# An antibody Fv against a coqui frog CARD protein

The starting design was an antibody Fv, modelled against a CARD domain-containing protein from the frog Eleutherodactylus coqui. Every structure and binding verdict here came from computation, and none from measurement.

Target sequence: MISYCFLFIFTEKMQDLASATQRLSLREVSCGLSQHHSNHFLDIHLGDLTRLITMVAPVLDDLLPQKLISHEQYHNVHKEKSTEKQMRALYDCTSCLRDVDKDKVIKALRRHNPSSRIWELDSL

Starting design: VH: QVHLQQSGAELLRPGTSVKMSCKASGYTFSNYKLGWTKQRPGHGLEWIGDILSRFDFINYNEKFKGKATLTADKSSSTAYMQFSSLTSEDSAIYYCARLINPYLDKEPREYWGQGTSVTVSS VL: DIILTQDELSNPVTSGESVSISCRSSKSLDKFLNKLYFNWFLQRPGQSPQLLIYLASNRASGVSDRFSGSGSGTDFTLEISRVKAEDVGVYYCQQAQELPYTFGGGTKLEIK

Modelled complex:
Amino acid sequence: MISYCFLFIFTEKMQDLASATQRLSLREVSCGLSQHHSNHFLDIHLGDLTRLITMVAPVLDDLLPQKLISHEQYHNVHKEKSTEKQMRALYDCTSCLRDVDKDKVIKALRRHNPSSRIWELDSL
Amino acid sequence: QVHLQQSGAELLRPGTSVKMSCKASGYTFSNYKLGWTKQRPGHGLEWIGDILSRFDFINYNEKFKGKATLTADKSSSTAYMQFSSLTSEDSAIYYCARLINPYLDKEPREYWGQGTSVTVSS
Amino acid sequence: DIILTQDELSNPVTSGESVSISCRSSKSLDKFLNKLYFNWFLQRPGQSPQLLIYLASNRASGVSDRFSGSGSGTDFTLEISRVKAEDVGVYYCQQAQELPYTFGGGTKLEIK
């Protein structure tokens, strides 16, 4: 887990300051560069999700037993003061997941936000 | 390339059910919405609903809710529409279509099946 | 339900002319997520419908630049320049802004 984020820091054109300060101040996660190139609904529509999703807390209750988020991540999302900030925090927790696991996040979002107009979009 | 092959014409009695199919090829079936449209002579086009099988998203026109049931089998790249309690008003041509995805397609295009003719005789 | 009303063309069109097809919505269509979900279709005789214009003004792949869509609110227009024999058929507008999605009644284009 930690080794992926350490490797990511190293690949930032490593003539730059691969300084201990930069490396130590960043949270080491398994996010590869390929995750930003994903055409997954979760990645493409984050802006739309932050505007249209109104129920985040019950989504967390679905994701935690599936081990898609940790207890620490659960708390960190839950503590946010608005649903917009909660949705963005949820994305931060789930952006590194494989596409198959991102599908589970989308299904949980739909389950607890069934009337949202985001599900009408012509997209993945 | 992209092709949608619909099942053959149906001649049916009132009160029965029908399940028609739309077999897709040439694209990743689960990544695109597949829509269903009704066309009766002189009545134009009516949207029935659509399905995105990747997430099991289904939208219905309320007029057809309880009448039409949309399903899909990802393993065979086939979408189905079932009508129940048929009446003469269900006599029509039914089209399936692969809808565009303007977020991913650099050349967006819809692809339509050839239509399935349903005739409900008294 | 949103009703889309399309007027009939009064006369067959001369090949090479420009023609406008109008579609009027019973309710003002507002953008959803900064997009206006309004489409135009052509159904040629004996064929399945073909998408011409999506999101009010974008041409679908393979559609001639002789076709352009415009409009907002309740009034929408499809413009066809230099009309050709291949343009013969019935033109439908569609709103996909809110459920249920609805089509206009169609406008028949004929060439004399």

HC and LC mark the binder's heavy and light chains, and residues without either label belong to the target. Numbering runs sequentially along each chain.

The Fv sat across the target's C-terminal tail and the neighboring helices. In CDR-H2, HC F55 lay against F41, D103, I106 and L124, HC F57 covered I106, R110 and W119, and HC R54 formed a salt bridge with D103. HC Y103 rested on I44 and H45, while LC F32 and LC L33 met a patch around L52 and L121. Along the tail, HC K33 hydrogen-bonded to the backbone of E120 and L121.

Each design was compared with its parent, the best design up to that point.

## The light-chain loops

The first design carried LC L99M, and with it the Fv was predicted to bind about as well as before. This CDR-L3 leucine leaned against E120, and methionine did the same. Both are nonpolar and similar in size, so the swap probably offered the glutamate nothing new. The starting design remained the parent.

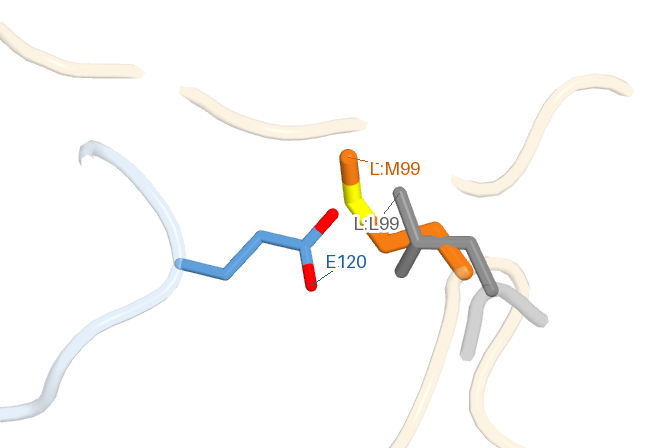
LC L99M beside target E120, with the old side chain in gray, the new one in orange and the target in blue. Each close-up shows one of several predicted models, with close polar atoms joined by dashes; some don't hold up in repeat predictions, and the text doesn't count them.

Next came LC A96K, also in CDR-L3. The predicted consequence was greatly strengthened binding. Alanine had made no lasting contact with the target, but lysine reached D122 in the tail and formed a salt bridge. A long, positive side chain suits an aspartate that a methyl group cannot reach, and this pairing likely drove the gain. Elsewhere, HC N59 picked up a hydrogen bond to R110 and HC L104 eased away from N39. This design became the parent.

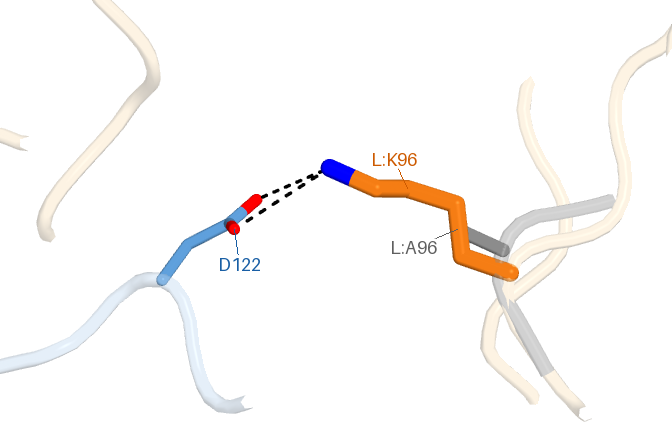
LC A96K and target D122.

Taken on its own, LC L33K appeared to disfavor binding in the model. The CDR-L1 leucine had nestled against D48, L52 and L121. Lysine formed a salt bridge with D48 but gave up both target leucines, and HC K33 lost its hydrogen bond to the E120 backbone. The new charge pair apparently could not repay the lost hydrophobic contact, and the mutation was dropped.

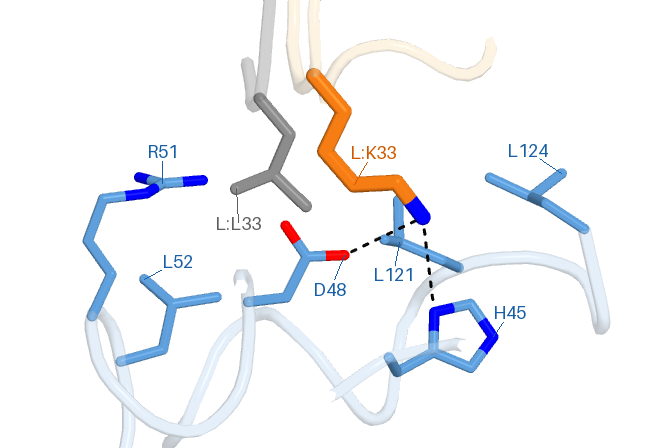
LC L33K among target H45, D48, R51, L52, L121 and L124.

## The CDR loops around the tail and the R110 helix

With HC L99T, recognition of the target was expected to continue essentially unaltered. Leucine at this CDR-H3 position lay against D122, which the smaller threonine only grazed. Other contacts adjusted: LC Y101 gained a hydrogen bond to the E120 backbone, and LC L33 traded L121 for R51. These small gains and losses may have cancelled out. The parent kept its leucine.

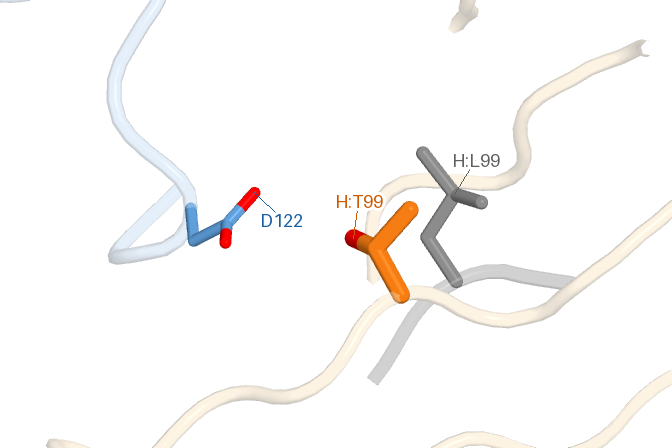
HC L99T next to target D122.

Following HC N59R and HC N101S together, predicted affinity decreased relative to the parent. HC N59, in CDR-H2, had hydrogen-bonded to R110 and the W119 backbone, and HC N101, in CDR-H3, to the S123 backbone. Their replacements made only glancing contact, and the bonds from HC I58 to R110 and HC K33 to E120 also disappeared. Arginine is a doubtful neighbor for another arginine, and serine may have been too short, but the pair could not show which mattered more. Neither was kept.

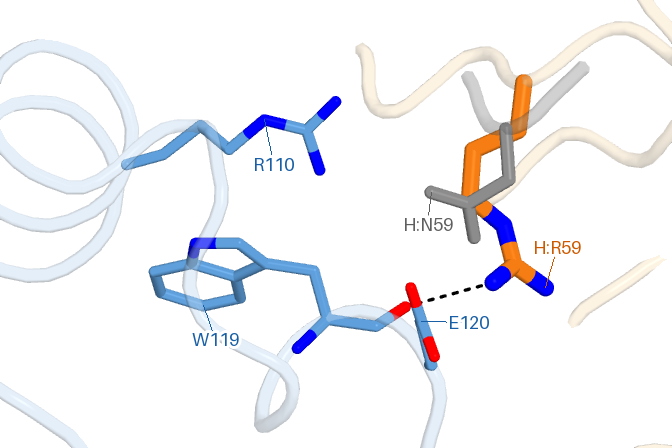
HC N59R with target R110, W119 and E120.

Checked in silico, the combination of HC F57D and HC L104S looked like a downgrade. The phenylalanine ring had spanned I106, K107, R110 and W119, whereas aspartate held only R110, through a salt bridge. The Fv moved on the target, and HC K33 lost its hydrogen bonds to the tail backbone. HC L104 had only brushed N39, and serine there made no persistent contact. The lost ring was therefore the likelier cause, although this design did not isolate it. The parent stood.

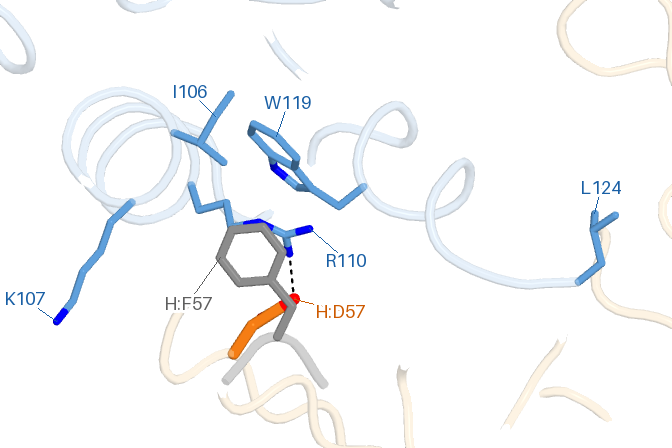
HC F57D facing target I106, K107, R110, W119 and L124.

Once LC K96P and LC E98L were introduced, the Fv was predicted to bind more loosely. Proline has neither the charge nor the reach of lysine, and the salt bridge to D122 vanished. At LC position 98, glutamate and leucine alike just skimmed R117. The missing salt bridge was the simplest explanation, though proline could also have strained CDR-L3 and the leucine may have contributed. Both mutations were discarded.

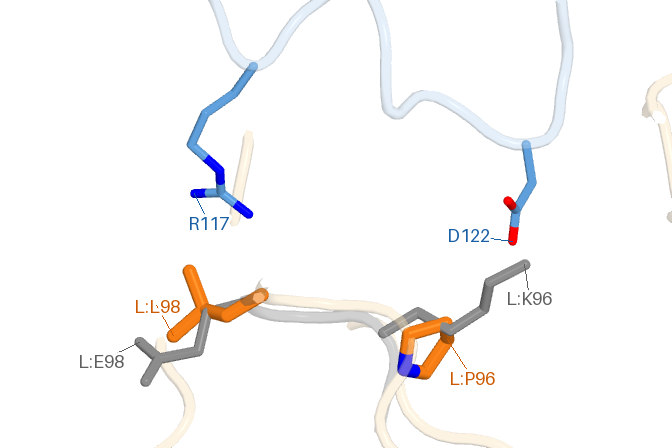
LC K96P and LC E98L with target R117 and D122.

HC F57E was then tried alone, and the computed result was weakened binding. Glutamate formed a salt bridge with R110, but it abandoned I106, K107 and W119 and brought its negative charge near D122. As with aspartate, the Fv shifted and HC K33 let go of the tail backbone. This suggested that a broad nonpolar face served the site better than a charge partner for R110. Phenylalanine stayed.

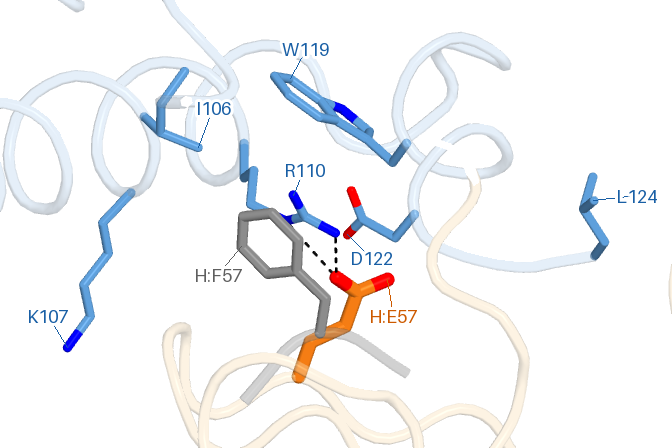
HC F57E among target I106, K107, R110, W119, D122 and L124.

## CDR-L3 and CDR-H3

Taken together, HC P108K and LC L99M appeared to favor binding in the prediction. The contacts did not explain why. Neither proline nor lysine at HC position 108 touched the target consistently, and methionine rested on E120 just as leucine had. Removing a proline might have changed how CDR-H3 settled, but HC P108K was never tried alone, and LC L99M had been neutral only on a different parent. Both were carried forward in the new parent.

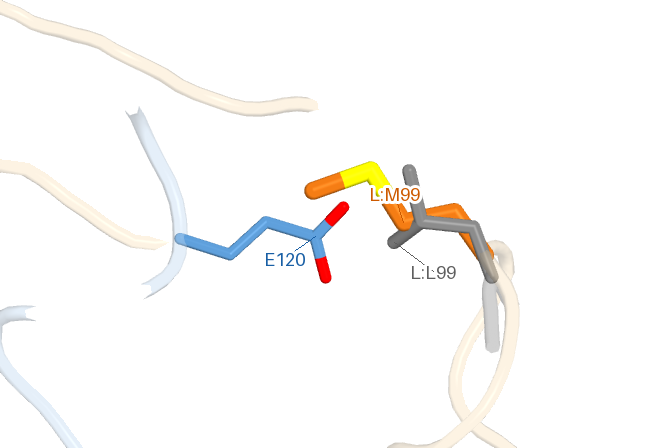
LC L99M against target E120.

With LC Y101R in place, recognition of the target was predicted to improve greatly. The CDR-L3 tyrosine had lain against E120 and hydrogen-bonded to it. Arginine kept that contact, bonded to the E120 backbone and added a salt bridge to D122, which LC K96 also engaged. Its long chain and positive guanidinium group seemed well matched to this acidic stretch.

Farther away, HC N31 and HC R54 came to rest against F41 and HC K33 against L124, while HC P102 left S123 and LC L33 left D48. This design took over as the parent.

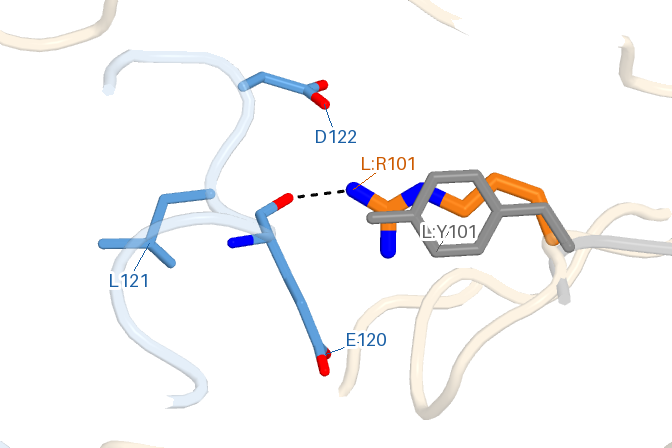
LC Y101R with target E120, L121 and D122.

After HC L99I, computed affinity fell sharply. Isoleucine touched D122 just as leucine had, so the direct contact said little. The surroundings did change: HC D50 ended up near the like-charged D122, HC N31 and HC R54 came away from F41, and HC F57 lost K107. Isoleucine branches closer to the backbone than leucine, which may have disturbed the fit around the tail in this parent. It was not adopted.

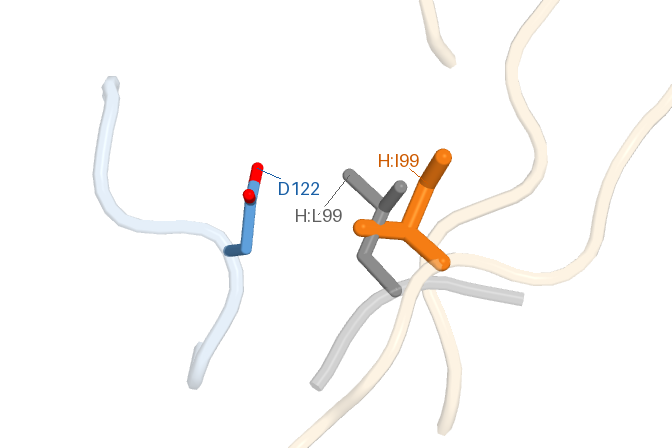
HC L99I beside target D122.

HC L99T returned on the current parent, and in silico it looked like a step down. Threonine remained against D122, and the contacts offered no clear reason. Like isoleucine, it branches next to the backbone, yet the same mutation had been neutral earlier. One possibility is that the site became less forgiving once LC R101 also reached D122. Leucine was retained.

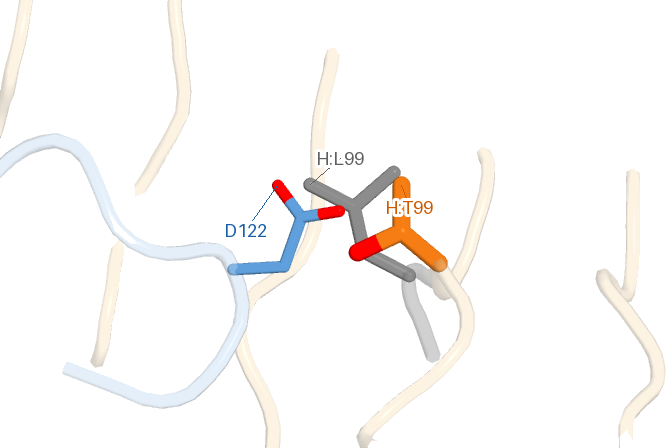
HC L99T alongside target D122.

## CDR-H2 and the helical face

When HC F57E was made on this parent, the Fv was predicted to bind far more loosely. Glutamate again paired with R110, lost I106, K107 and W119, and sat near the negative D122. The Fv was displaced, HC K33 lost its bonds to the W119 and L121 backbone, and HC N31 left F41. The disruption thus reached well beyond the mutated residue, and the parent was unchanged.

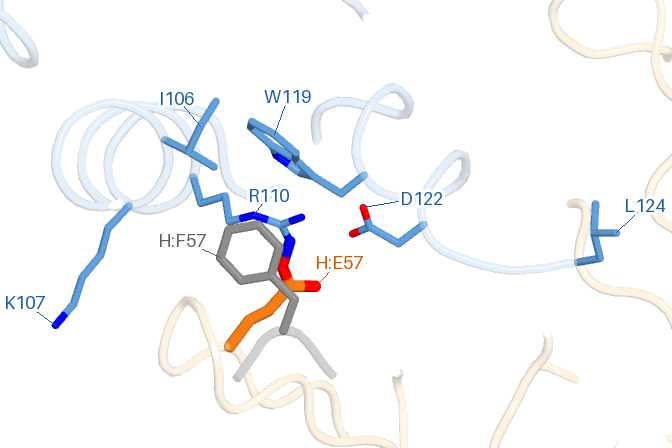
HC F57E with target I106, K107, R110, W119, D122 and L124.

For HC F57S, the modelled consequence was severely weakened binding. Serine made only faint contact with R110 and W119 in place of the ring's broad coverage, and HC N31 and HC R54 slipped off F41. Because serine is uncharged, repulsion could not account for every result at this position. Aspartate, glutamate and serine all removed a large hydrophobic surface, which was probably the shared problem. Serine was set aside too.

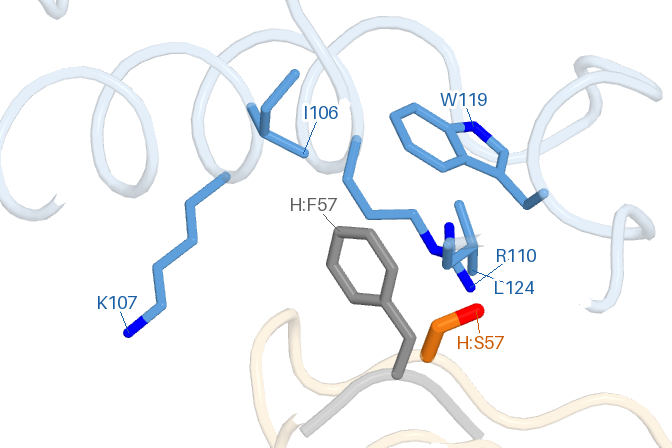
HC F57S opposite target I106, K107, R110, W119 and L124.

## The tail and its flanks

As a pair, HC K33R and HC Y103H appeared to disfavor predicted binding strongly. The CDR-H1 lysine had bonded to the backbone of W119 and L121 and lain against D122 and L124. Arginine kept W119 and D122 but lost the others. In CDR-H3, histidine still touched I44 but lacked the tyrosine's contact with H45 and its hydrogen bond to D48. Both swaps look conservative, yet a bulkier charged tip and a shorter ring each shed contacts. Their effects could not be separated, and neither was kept.

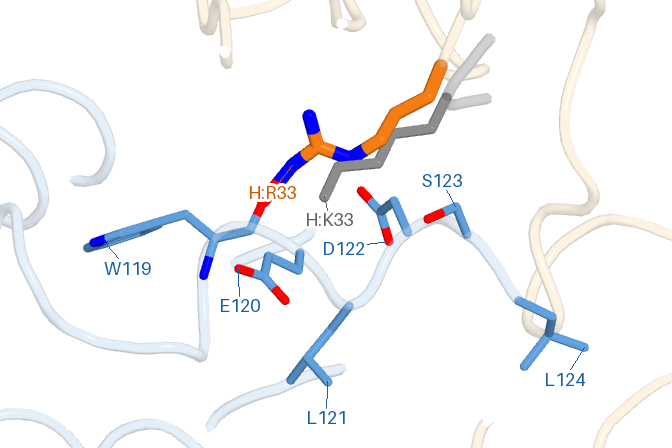
HC K33R along target W119, E120, L121, D122, S123 and L124.

With LC E98N, recognition was expected to stay about the same. Glutamate and asparagine both made only marginal contact with R117, so the negative charge had apparently contributed little. The parent was left as it was.

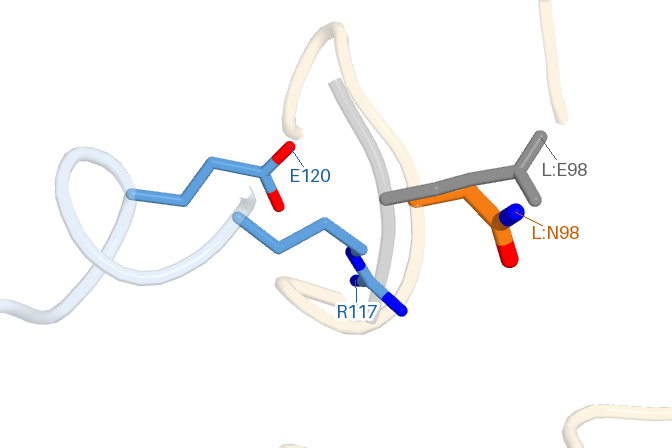
LC E98N near target R117 and E120.

## The resulting Fv

The best design overall carried LC A96K, LC L99M, LC Y101R and HC P108K. It was predicted to bind far better than the start, with a confidently modelled interface.

Final design: VH: QVHLQQSGAELLRPGTSVKMSCKASGYTFSNYKLGWTKQRPGHGLEWIGDILSRFDFINYNEKFKGKATLTADKSSSTAYMQFSSLTSEDSAIYYCARLINPYLDKEKREYWGQGTSVTVSS VL: DIILTQDELSNPVTSGESVSISCRSSKSLDKFLNKLYFNWFLQRPGQSPQLLIYLASNRASGVSDRFSGSGSGTDFTLEISRVKAEDVGVYYCQQKQEMPRTFGGGTKLEIK

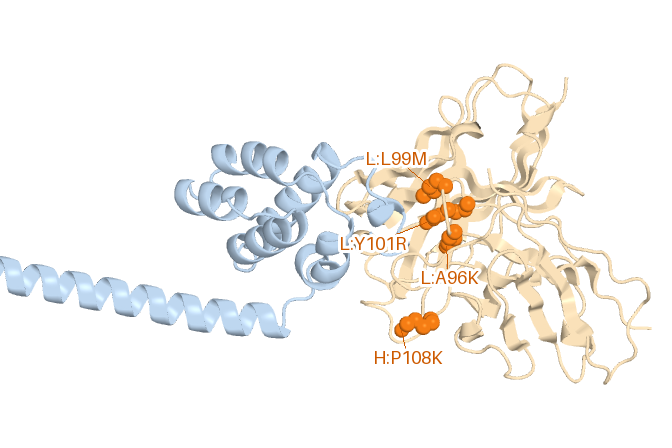
The whole final complex, with the target in pale blue, the binder in pale orange and the side chains that differ from the start as orange spheres.

## What this target wants from a binder

Above all, the predictions favor long, positive side chains that reach D122. Lysine at LC 96 and arginine at LC 101 each brought a large computed gain. Around them, the models favor hydrogen bonds to the tail backbone, supplied by HC K33, HC N59 and LC R101.

On the helices, they favor hydrophobic coverage: phenylalanine at HC 57 over I106, K107, R110 and W119, and leucine at LC 33 against L52 and L121. HC F55 and HC R54 near F41 and D103, and HC Y103 near I44, H45 and D48, also carried the modelled interface, although none was varied alone. LC 98 and LC 99 tolerated modest substitutions.

The predictions argue against small or acidic residues at HC 57, against replacing HC L99 with isoleucine or threonine in the final design, and against giving up hydrogen bonds to the tail. They favor a new salt bridge where it adds to existing contacts, and disfavor one that costs a well-seated hydrophobic side chain.